# Fitting a helical minibinder to a DUF721 domain

Burying an oily surface is harder when charged groups border it, because a binder must cover the hydrocarbon without cutting those charges off from water or a partner. That is the problem posed by this site on a DUF721 domain-containing protein from Bacteroidales, where helices rich in aromatic and aliphatic side chains also carry acids and bases. All structures and binding effects described here are computed, and however reasonable they look, none has been measured.

The target sequence: MKRRKSEPIDEVLMRFLRLYGLESPLNEYRLIEFWPEVAGELIASATTDLYISNQKLIVRLSQPALRADLMMMRNKFVNELNAKVGANVIIDIILK

The starting binder, 76 residues long: QNVFDRFGPRGARDFRAFLRRLATAAGVFVGEDSEEVRRAQAEIEQAKTLTEAVARTRDFLLRVREQRERREALSQ

A model of the two together, with the target as the first chain:
């Protein structure tokens, strides 16, 4: 009698995502979901546009006064966001 | 509701496009075209959050595997 264990469903899911090129977009959306936690409520509340293009997180803020704060924290936020996802999703944050 | 809607129309549109890709791929991966498959695809496309979309996709894949295992058991 041979006993076979089904592959864990989460491993099947990850292989499915890789097969169809969906793992990278998934990680990008995970990164965006972490934005309020990493950037804090003040910056998150002021964020009016947030998306990833060419490995850069593009951020628009409704309050010009917060731009300097975000500029000073860019490298920290990049590192923390990537760490939350567990992948090097972005390399920079761009204010527009 | 979901963070992508909060952060502008581009984010919301891109998220919906991702959901369509996910649902389409799930149907192709299963290799069947049935009312059950189409219903599962619609459920994935209607997800409001990334967590919901992933969970619905995982649940769909699990149901298909369970159905195939049950079918295989009955053939023995």
């Amino acid at each position: 009698m041979k006993r076979r264990k089904s592959e864990p469903i989460d491993e099947v899911l990850m292989r499915f995502l890789r097969l169809y090129g969906l793992e990278s977009p998934l990680n990008e959306y995970r990164l965006i979901e972490f934005w309020p936690e990493v950037a804090g409520e003040l910056i998150a509340s002021a964020t009016t546009d947030l998306y990833i293009s060419n490995q850069k997180l593009i951020v628009r803020l409704s309050q010009p006064a917060l731009r300097a704060d975000l500029m000073m924290m860019r490298n920290k936020f990049v590192n923390e966001l990537n760490a939350k996802v567990g992948a090097n999703v972005i390399i920079d944050i761009i204010l527009k | 509701q979901n963070v992508f809607d909060r952060f502008g129309p581009r984010g919301a549109r891109d998220f919906r496009a991702f959901l369509r890709r996910l649902a389409t791929a799930a149907g192709v991966f299963v290799g069947e075209d049935s009312e059950e498959v189409r219903r599962a695809q619609a459920e994935i496309e209607q997800a409001k959050t990334l967590t919901e979309a992933v969970a619905r996709t995982r649940d769909f894949l699990l149901r298909v595997r369970e159905q195939r295992e049950r079918r295989e058991a009955l053939s023995q």

Every replacement is made in the binder. Each trial is compared with the baseline, the best design up to that point.

## 1. Positions 50 and 58

Changing leucine 50 to serine and arginine 58 to tyrosine makes the design underperform badly in silico. In the baseline, Leu50 of helix 4 rests against the target's Leu26, Tyr29, Arg30 and Glu33, while Arg58 touches target Ile9 and forms a salt bridge with Asp10. Tyrosine cannot supply that charge, and serine offers little nonpolar surface. The variant has no reliable predicted placement, so either loss could be responsible.

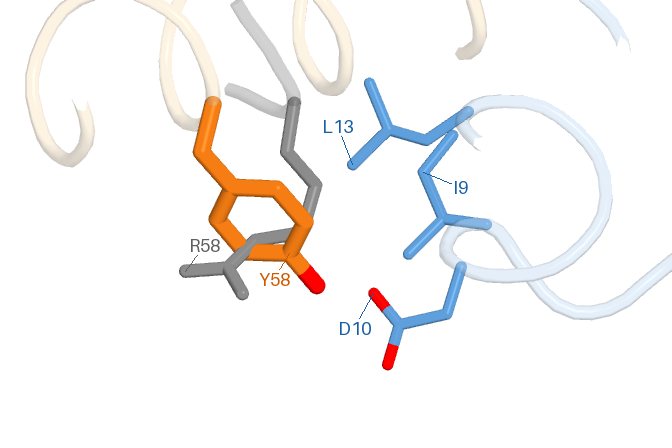
Arginine 58 to tyrosine, laid onto the earlier pose near target Ile9, Asp10 and Leu13, with the old side chain gray, the new one orange and target residues blue. Only one of the repeated predictions is pictured each time, with dashes for its possible hydrogen bonds; the text goes by what most predictions agree on, which may be fewer bonds.

## 2. Positions 4 and 10

Phenylalanine 4 to tyrosine, with arginine 10 to glutamate, is expected to hurt greatly. Phe4 in helix 1 lies against target Tyr29, Ile32 and Glu33, and Arg10 in helix 2 leans on target Tyr51. One replacement adds a hydroxyl and the other reverses a charge, but the modelled complex is too uncertain to show which matters.

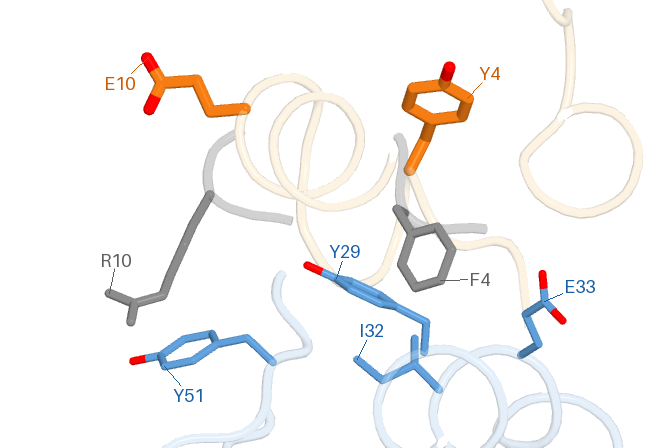
Phenylalanine 4 to tyrosine and arginine 10 to glutamate, laid onto the earlier pose near target Tyr29, Ile32, Glu33 and Tyr51.

## 3. Positions 4 and 50

With phenylalanine 4 to leucine and leucine 50 to glycine, the binder falls far below the baseline in silico. Both original side chains meet the target around Tyr29 and Glu33, so the pair thins the same patch. Glycine may also loosen helix 4, although no dependable structure emerges to check this.

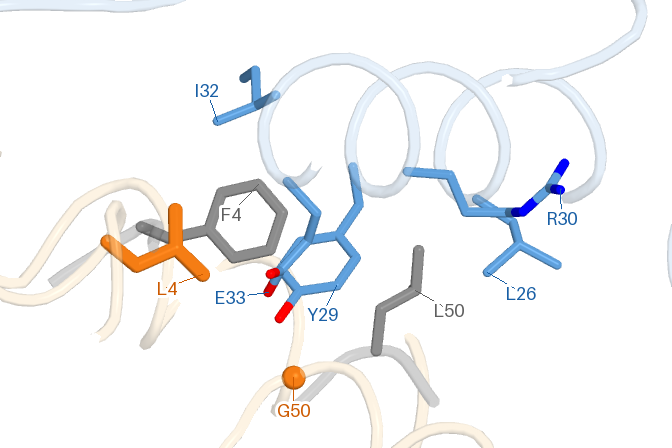
Leucine 50 to glycine and phenylalanine 4 to leucine, with target Leu26, Tyr29, Arg30, Ile32 and Glu33.

## 4. Positions 3 and 25

Valine 3 to glycine and alanine 25 to serine together underperform by a wide margin in silico. Val3 touches target Ile32 and Glu33, and Ala25 nestles against target Phe16 and Tyr20. Removing a side chain and putting a hydroxyl beside aromatic rings could each be costly; the binder's position becomes too uncertain to tell.

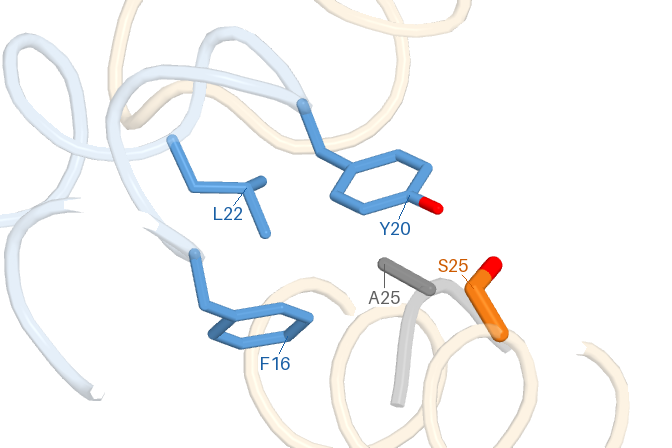
Alanine 25 to serine, laid onto the earlier pose near target Phe16, Tyr20 and Leu22.

## 5. Positions 29 and 69

Replacing phenylalanine 29 with leucine and glutamate 69 with alanine is expected to hurt severely. Phe29 in helix 2 fills a hydrophobic patch made of target Val12, Phe16, Leu19 and Tyr20, and Glu69 hydrogen-bonds to target Ser6. Leucine lacks the ring's broad face, and alanine cannot make that side-chain bond. No trustworthy arrangement is predicted.

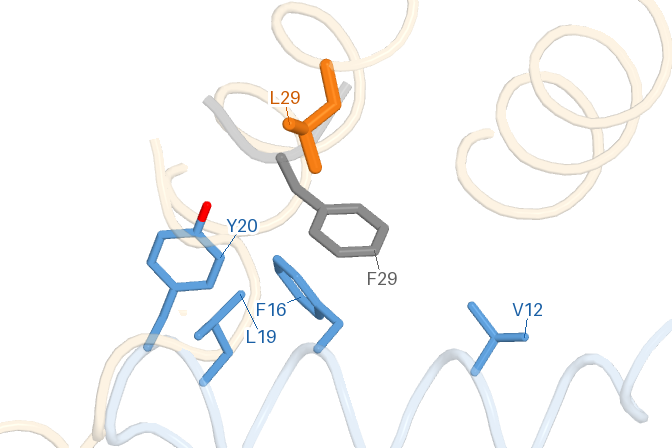
Phenylalanine 29 to leucine, laid onto the earlier pose near target Val12, Phe16, Leu19 and Tyr20.

## 6. Positions 28 and 50

The variant with valine 28 to glutamate and leucine 50 to alanine outperforms the baseline in silico. Glu28 keeps valine's contact with target Tyr20. Ala50 retains Tyr29 from leucine's wider footprint and adds a backbone hydrogen bond to target Glu33. Nearby, binder Thr51 gains a hydrogen bond to Glu33 and binder Val54 reaches target Leu26, though binder Leu61 loses target Phe16.

A smaller side chain may let helix 4 settle closer. Smallness is no guarantee, however: serine and glycine here belonged to poor variants, and both favor helices less than alanine does. Glu28 may also contribute, and both replacements enter the baseline.

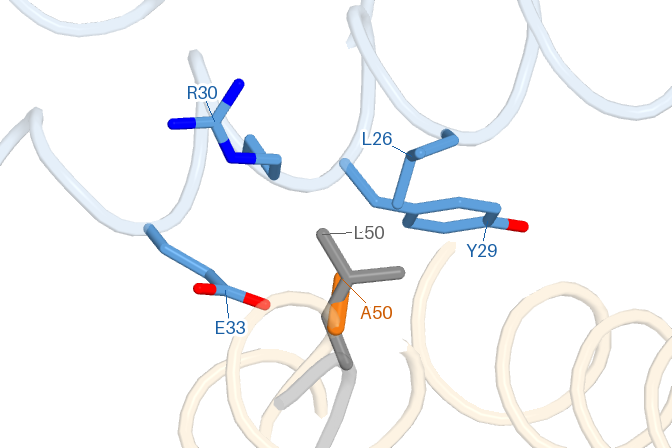
Leucine 50 to alanine, with target Leu26, Tyr29, Arg30 and Glu33.

## 7. Position 4

Phenylalanine 4 to glutamate leaves performance in silico about level. The ring's contacts with target Tyr29, Ile32 and Glu33 disappear, and glutamate finds no lasting partner. Binder Phe7 trades target Thr47 and Leu50 for Ile32, while binder Val54 gains target Leu13. The ring at position 4 thus seems dispensable in this baseline, which casts some suspicion on the accompanying replacements in trials 2 and 3. Phe4 stays.

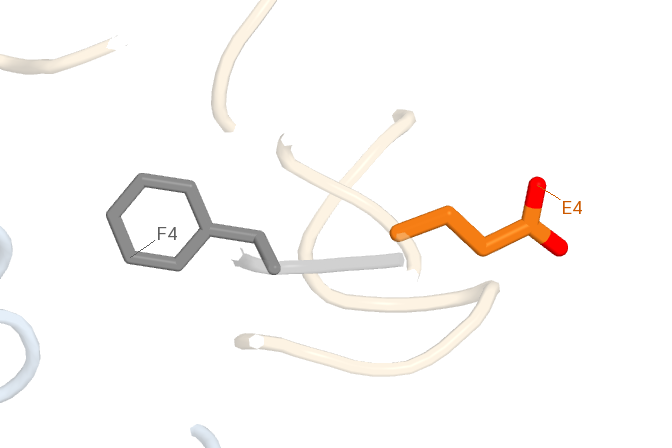
Phenylalanine 4 to glutamate, with the old binder laid onto the new pose and no target residue close enough to draw.

## 8. Positions 7 and 15

A large drop in silico follows phenylalanine 7 to leucine and phenylalanine 15 to valine. Phe7 sits among target Trp35, Thr47 and Leu50, and Phe15 meets target Tyr29 through both close contact and a backbone hydrogen bond. The variant has no credible docked position. Since both new residues are hydrophobic, size or shape probably matters at one site or both.

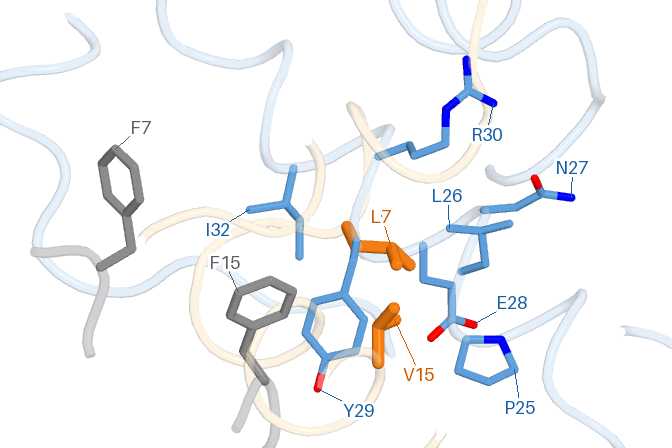
Phenylalanine 7 to leucine and phenylalanine 15 to valine, laid onto the earlier pose beside target Pro25 through Arg30 and Ile32.

## 9. Positions 29 and 61

Phenylalanine 29 to asparagine, paired with leucine 61 to isoleucine, underperforms heavily in silico. Asparagine offers a small polar amide to the oily patch around target Val12 and Phe16. Isoleucine introduces a branch near the backbone where Leu61 touches target Leu13. The first looks the harsher change, but the prediction gives no firm geometry to confirm it.

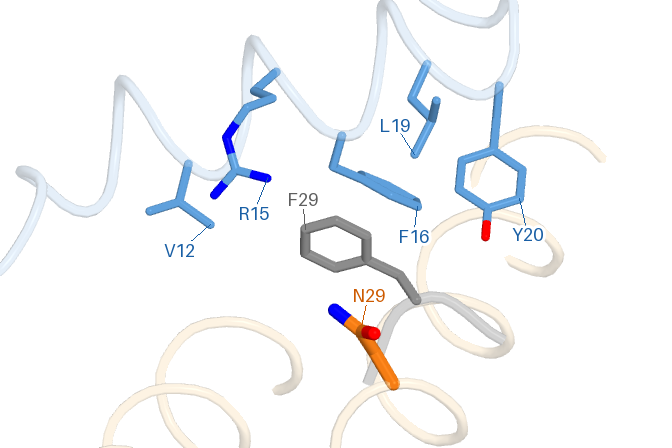
Phenylalanine 29 to asparagine, laid onto the earlier pose near target Val12, Arg15, Phe16, Leu19 and Tyr20.

## 10. Position 4

Changing phenylalanine 4 to tryptophan is expected neither to help nor to hurt appreciably. The larger ring keeps target Tyr29 and Ile32 but loses Glu33, and binder Val54 picks up target Leu13. With glutamate and tryptophan both tolerated, this position appears to contribute little despite its contacts. The baseline is unchanged.

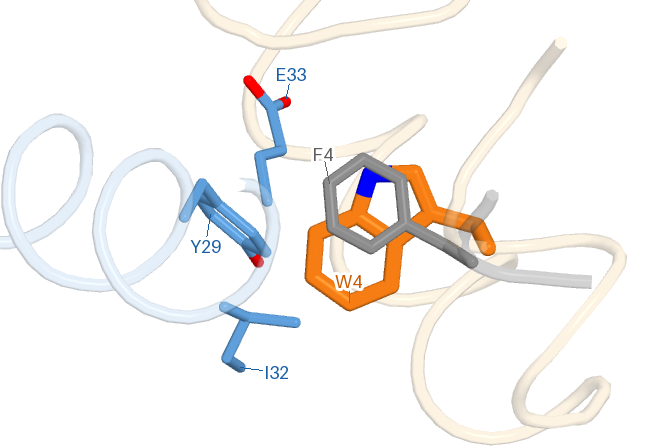
Phenylalanine 4 to tryptophan, with target Tyr29, Ile32 and Glu33.

## 11. Positions 18 and 51

Phenylalanine 18 to arginine and threonine 51 to glutamate are expected to hurt substantially. Phe18 covers target Leu22, Pro25, Leu26 and Tyr29, an awkward place to bury a charge. Thr51 hydrogen-bonds to target Glu33, which another glutamate would tend to repel. Both explanations remain inferences, since the variant cannot be placed with any certainty.

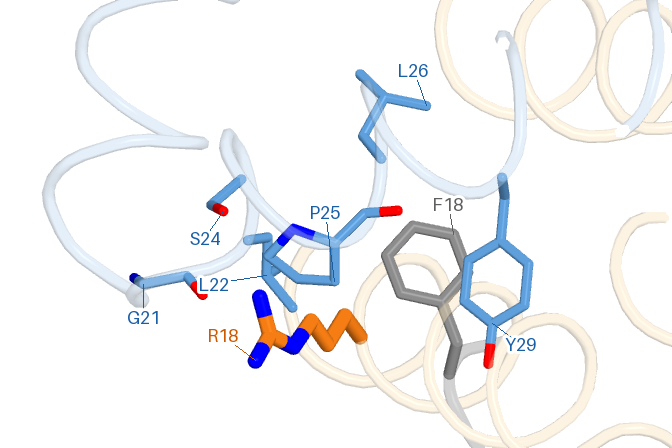
Phenylalanine 18 to arginine, laid onto the earlier pose near target Gly21, Leu22, Ser24, Pro25, Leu26 and Tyr29.

## 12. Positions 28 and 49

In silico, glutamate 28 to isoleucine with threonine 49 to lysine underperforms sharply. Glu28 lies against target Tyr20, and Thr49, in the loop before helix 4, touches target Glu33. Isoleucine beside a ring and lysine beside an acid both sound reasonable, yet no convincing complex results. The contacts do not explain this outcome.

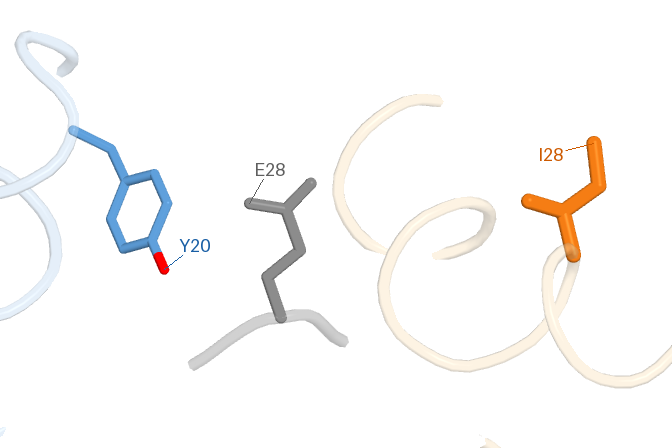
Glutamate 28 to isoleucine, laid onto the earlier pose near target Tyr20.

## 13. Positions 3 and 65

Valine 3 to phenylalanine, together with arginine 65 to glutamine, is expected to help. Val3 has no persistent target contact in this baseline, whereas Phe3 reaches target Glu33 and Pro36. Gln65 preserves arginine's hydrogen bond to the backbone of target Glu7 and exchanges contact with Ile9 for Ser6. Binder Phe7 also gains target Ile32, and binder Leu61 recovers target Phe16.

The ring plausibly covers surface that valine cannot reach, while the backbone bond seems not to need a positive charge. Their shares cannot be separated, and both are carried forward.

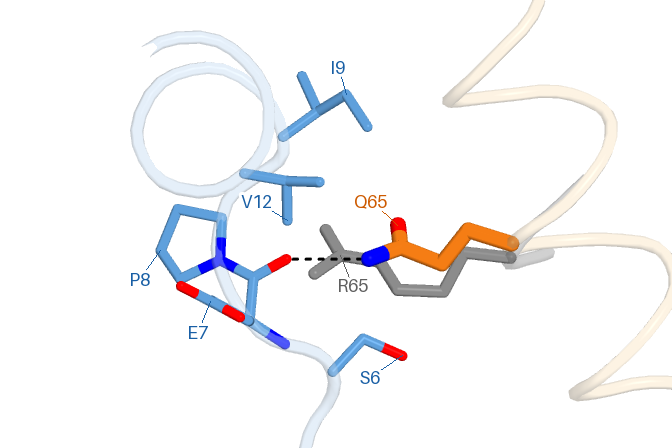
Arginine 65 to glutamine, with target Ser6, Glu7, Pro8, Ile9 and Val12.

## 14. Position 11

Glycine 11 to leucine outperforms the baseline in silico. Glycine only grazes target Tyr29, while leucine extends from helix 2 to target Ile32. Binder Thr49 gains a hydrogen bond to target Glu33 and binder Ala50 meets target Arg30, although binder Phe4 loses Glu33 and Phe7 loses Ile32.

Here the benefit belongs to a single replacement. Leucine probably fills a hydrophobic gap and may also steady the helix. It joins the baseline.

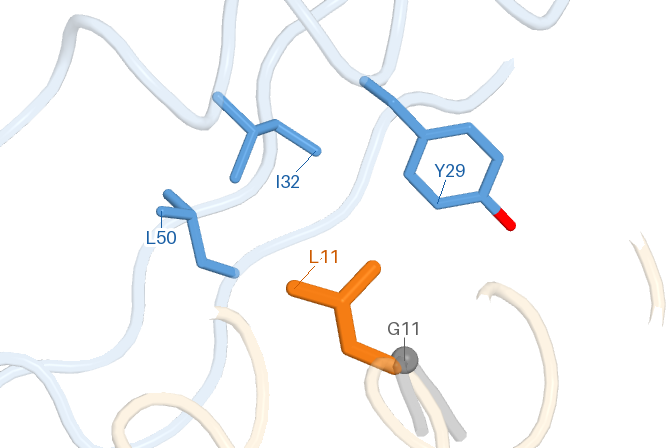
Glycine 11 to leucine, with target Tyr29, Ile32 and Leu50.

## 15. Positions 26 and 72

With alanine 26 to serine and glutamate 72 to methionine, the design underperforms greatly in silico. Ala26's contact with target Phe16 and Glu72's salt bridge with target Arg4 both vanish, and neither new residue holds a steady contact. The binder shifts, gaining contacts at target Leu17 and Leu26, but its helix 1 loses others, including the salt bridge from Arg6 to target Glu41. Local changes can apparently disturb distant parts of the interface.

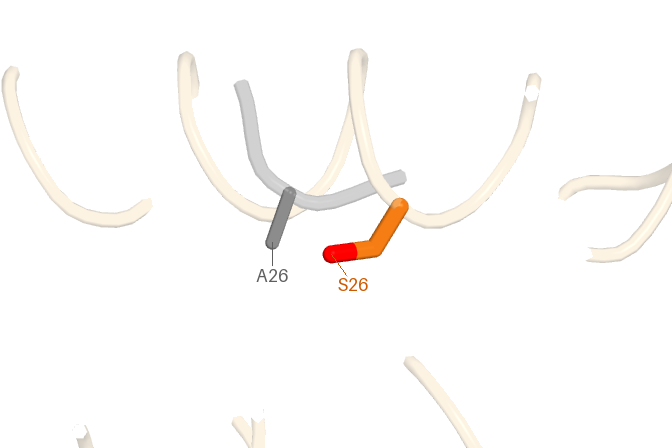
Alanine 26 to serine, with the old binder laid onto the new pose and no target residue close enough to draw.

## 16. Positions 7 and 15

Phenylalanine 7 to threonine plus phenylalanine 15 to asparagine is expected to hurt a great deal. Phe7 engages target Trp35, Pro36, Thr47 and Leu50, but threonine merely brushes Thr47 and Thr48. Asn15 still touches target Tyr29, without the backbone hydrogen bond. Binder Phe3 takes up Trp35 and Leu50, yet the binder's Arg6 salt bridge and Thr49 hydrogen bond are lost. As in trial 8, smaller residues seem unable to stand in for this pair of rings.

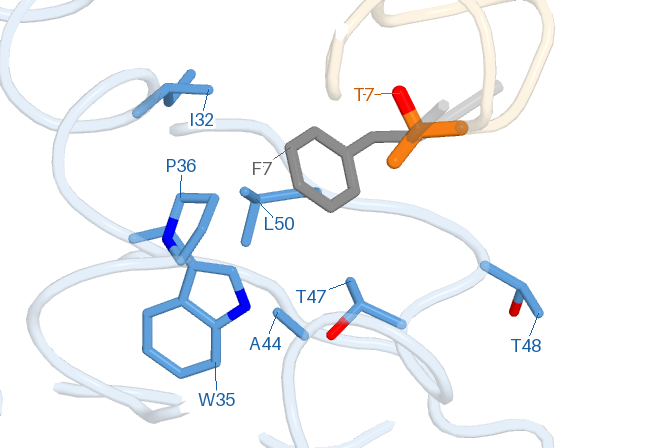
Phenylalanine 7 to threonine, with target Ile32, Trp35, Pro36, Ala44, Thr47, Thr48 and Leu50.

## 17. Positions 15 and 72

The combination of phenylalanine 15 to tyrosine and glutamate 72 to leucine underperforms markedly in silico. Tyr15 stays against target Tyr29 but loses the backbone hydrogen bond, and Leu72 gives up the salt bridge with target Arg4. Binder Arg6 again parts from target Glu41, and binder Phe29 from target Leu19. Both variants lacking Glu72 fare poorly, suggesting that its charge matters, though each carries another replacement.

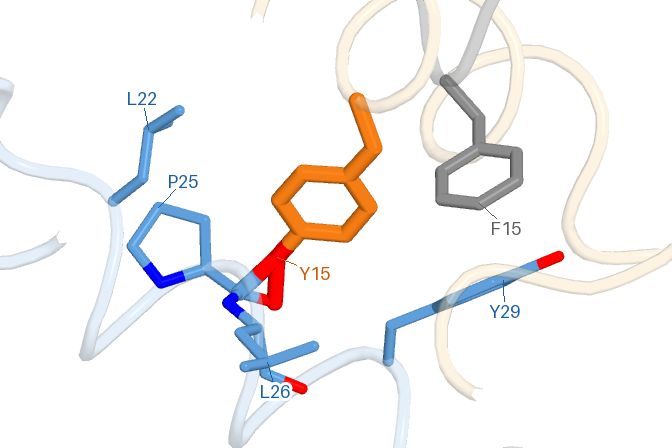
Phenylalanine 15 to tyrosine, with the old binder laid onto the new pose near target Leu22, Pro25, Leu26 and Tyr29.

## 18. Positions 18 and 62

Changing phenylalanine 18 to isoleucine and leucine 62 to valine is expected to hurt considerably. Phe18 spans the target surface from Leu22 to Tyr29, and Leu62 touches target Ile9. Both new side chains remain oily but are smaller and branch near the backbone, which could leave gaps or weaken the helices. The model settles on no reliable binding mode.

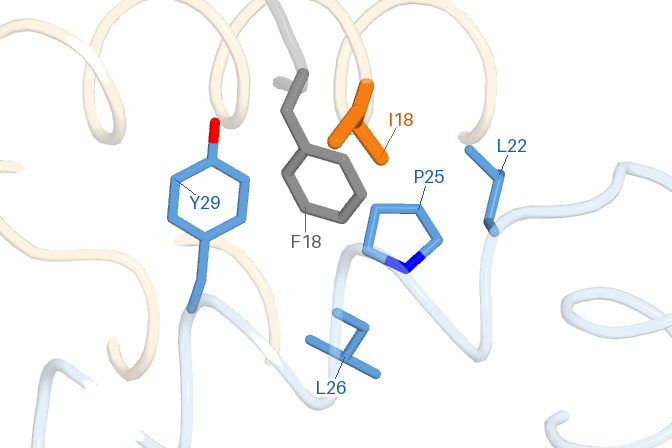
Phenylalanine 18 to isoleucine, laid onto the earlier pose near target Leu22, Pro25, Leu26 and Tyr29.

## 19. Positions 29 and 61

Phenylalanine 29 to glutamate and leucine 61 to arginine leave the design far behind the baseline in silico. Phe29 occupies its hydrophobic patch and makes a backbone hydrogen bond with target Tyr20, while Leu61 rests on target Leu13 and Phe16. Stripping water from charges at such sites is probably costly, and the predicted placement is again unreliable.

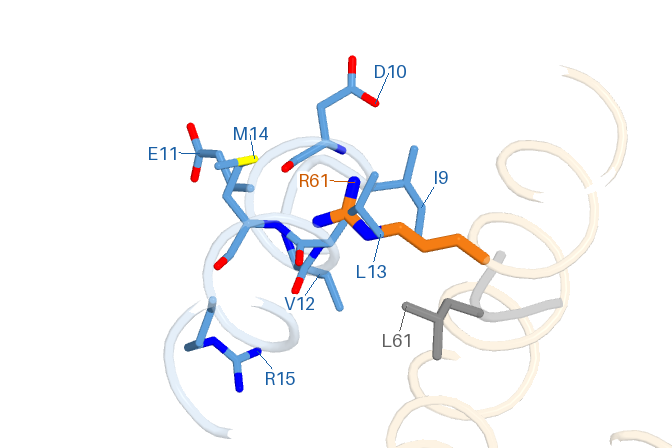
Leucine 61 to arginine, laid onto the earlier pose beside target Ile9 through Arg15.

## What this target wants from a binder

The best design is the one from trial 14, which carries Phe3, Leu11, Glu28, Ala50 and Gln65. It far outperforms the starting binder in silico, and its interface is predicted with confidence.

Its sequence: QNFFDRFGPRLARDFRAFLRRLATAAGEFVGEDSEEVRRAQAEIEQAKTATEAVARTRDFLLRVQEQRERREALSQ

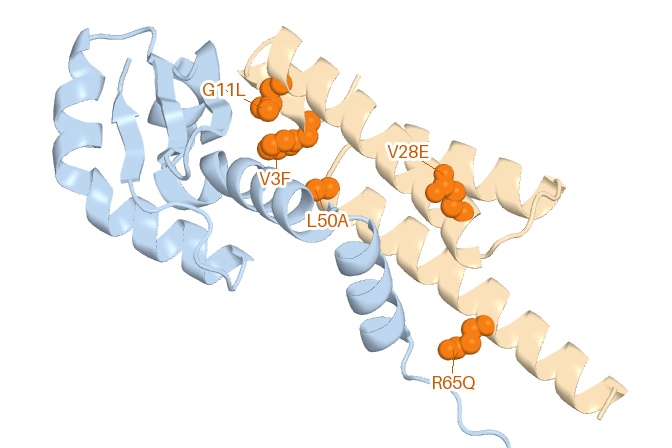
The whole final complex, with the target pale blue, the binder pale orange and side chains that differ from the start as orange spheres.

The predictions favor a core of binder phenylalanines: Phe7 by target Trp35, Phe15 and Phe18 around target Tyr29, and Phe29 by target Phe16 and Tyr20. Every variant replacing one fares much worse, though always alongside another change. Leucine at binder position 11, against target Ile32, has the most direct support. A ring at position 3 may extend this core, while position 4 tolerates very different side chains.

Close approaches appear to suit alanine, at binder positions 25, 26 and 50, with leucines at 61 and 62 covering target Leu13 and Ile9. Around the edges, the models favor polar partners: binder Thr49 and Thr51 for target Glu33, Gln65 for the target's Glu7 backbone, Glu69 for target Ser6, and salt bridges from binder Arg6, Arg58 and Glu72 to target Glu41, Asp10 and Arg4, respectively.

The predictions argue against shrinking the core rings, placing charges or hydroxyls against the oily patches, introducing glycine into helices, and trading the edge salt bridges for nonpolar side chains.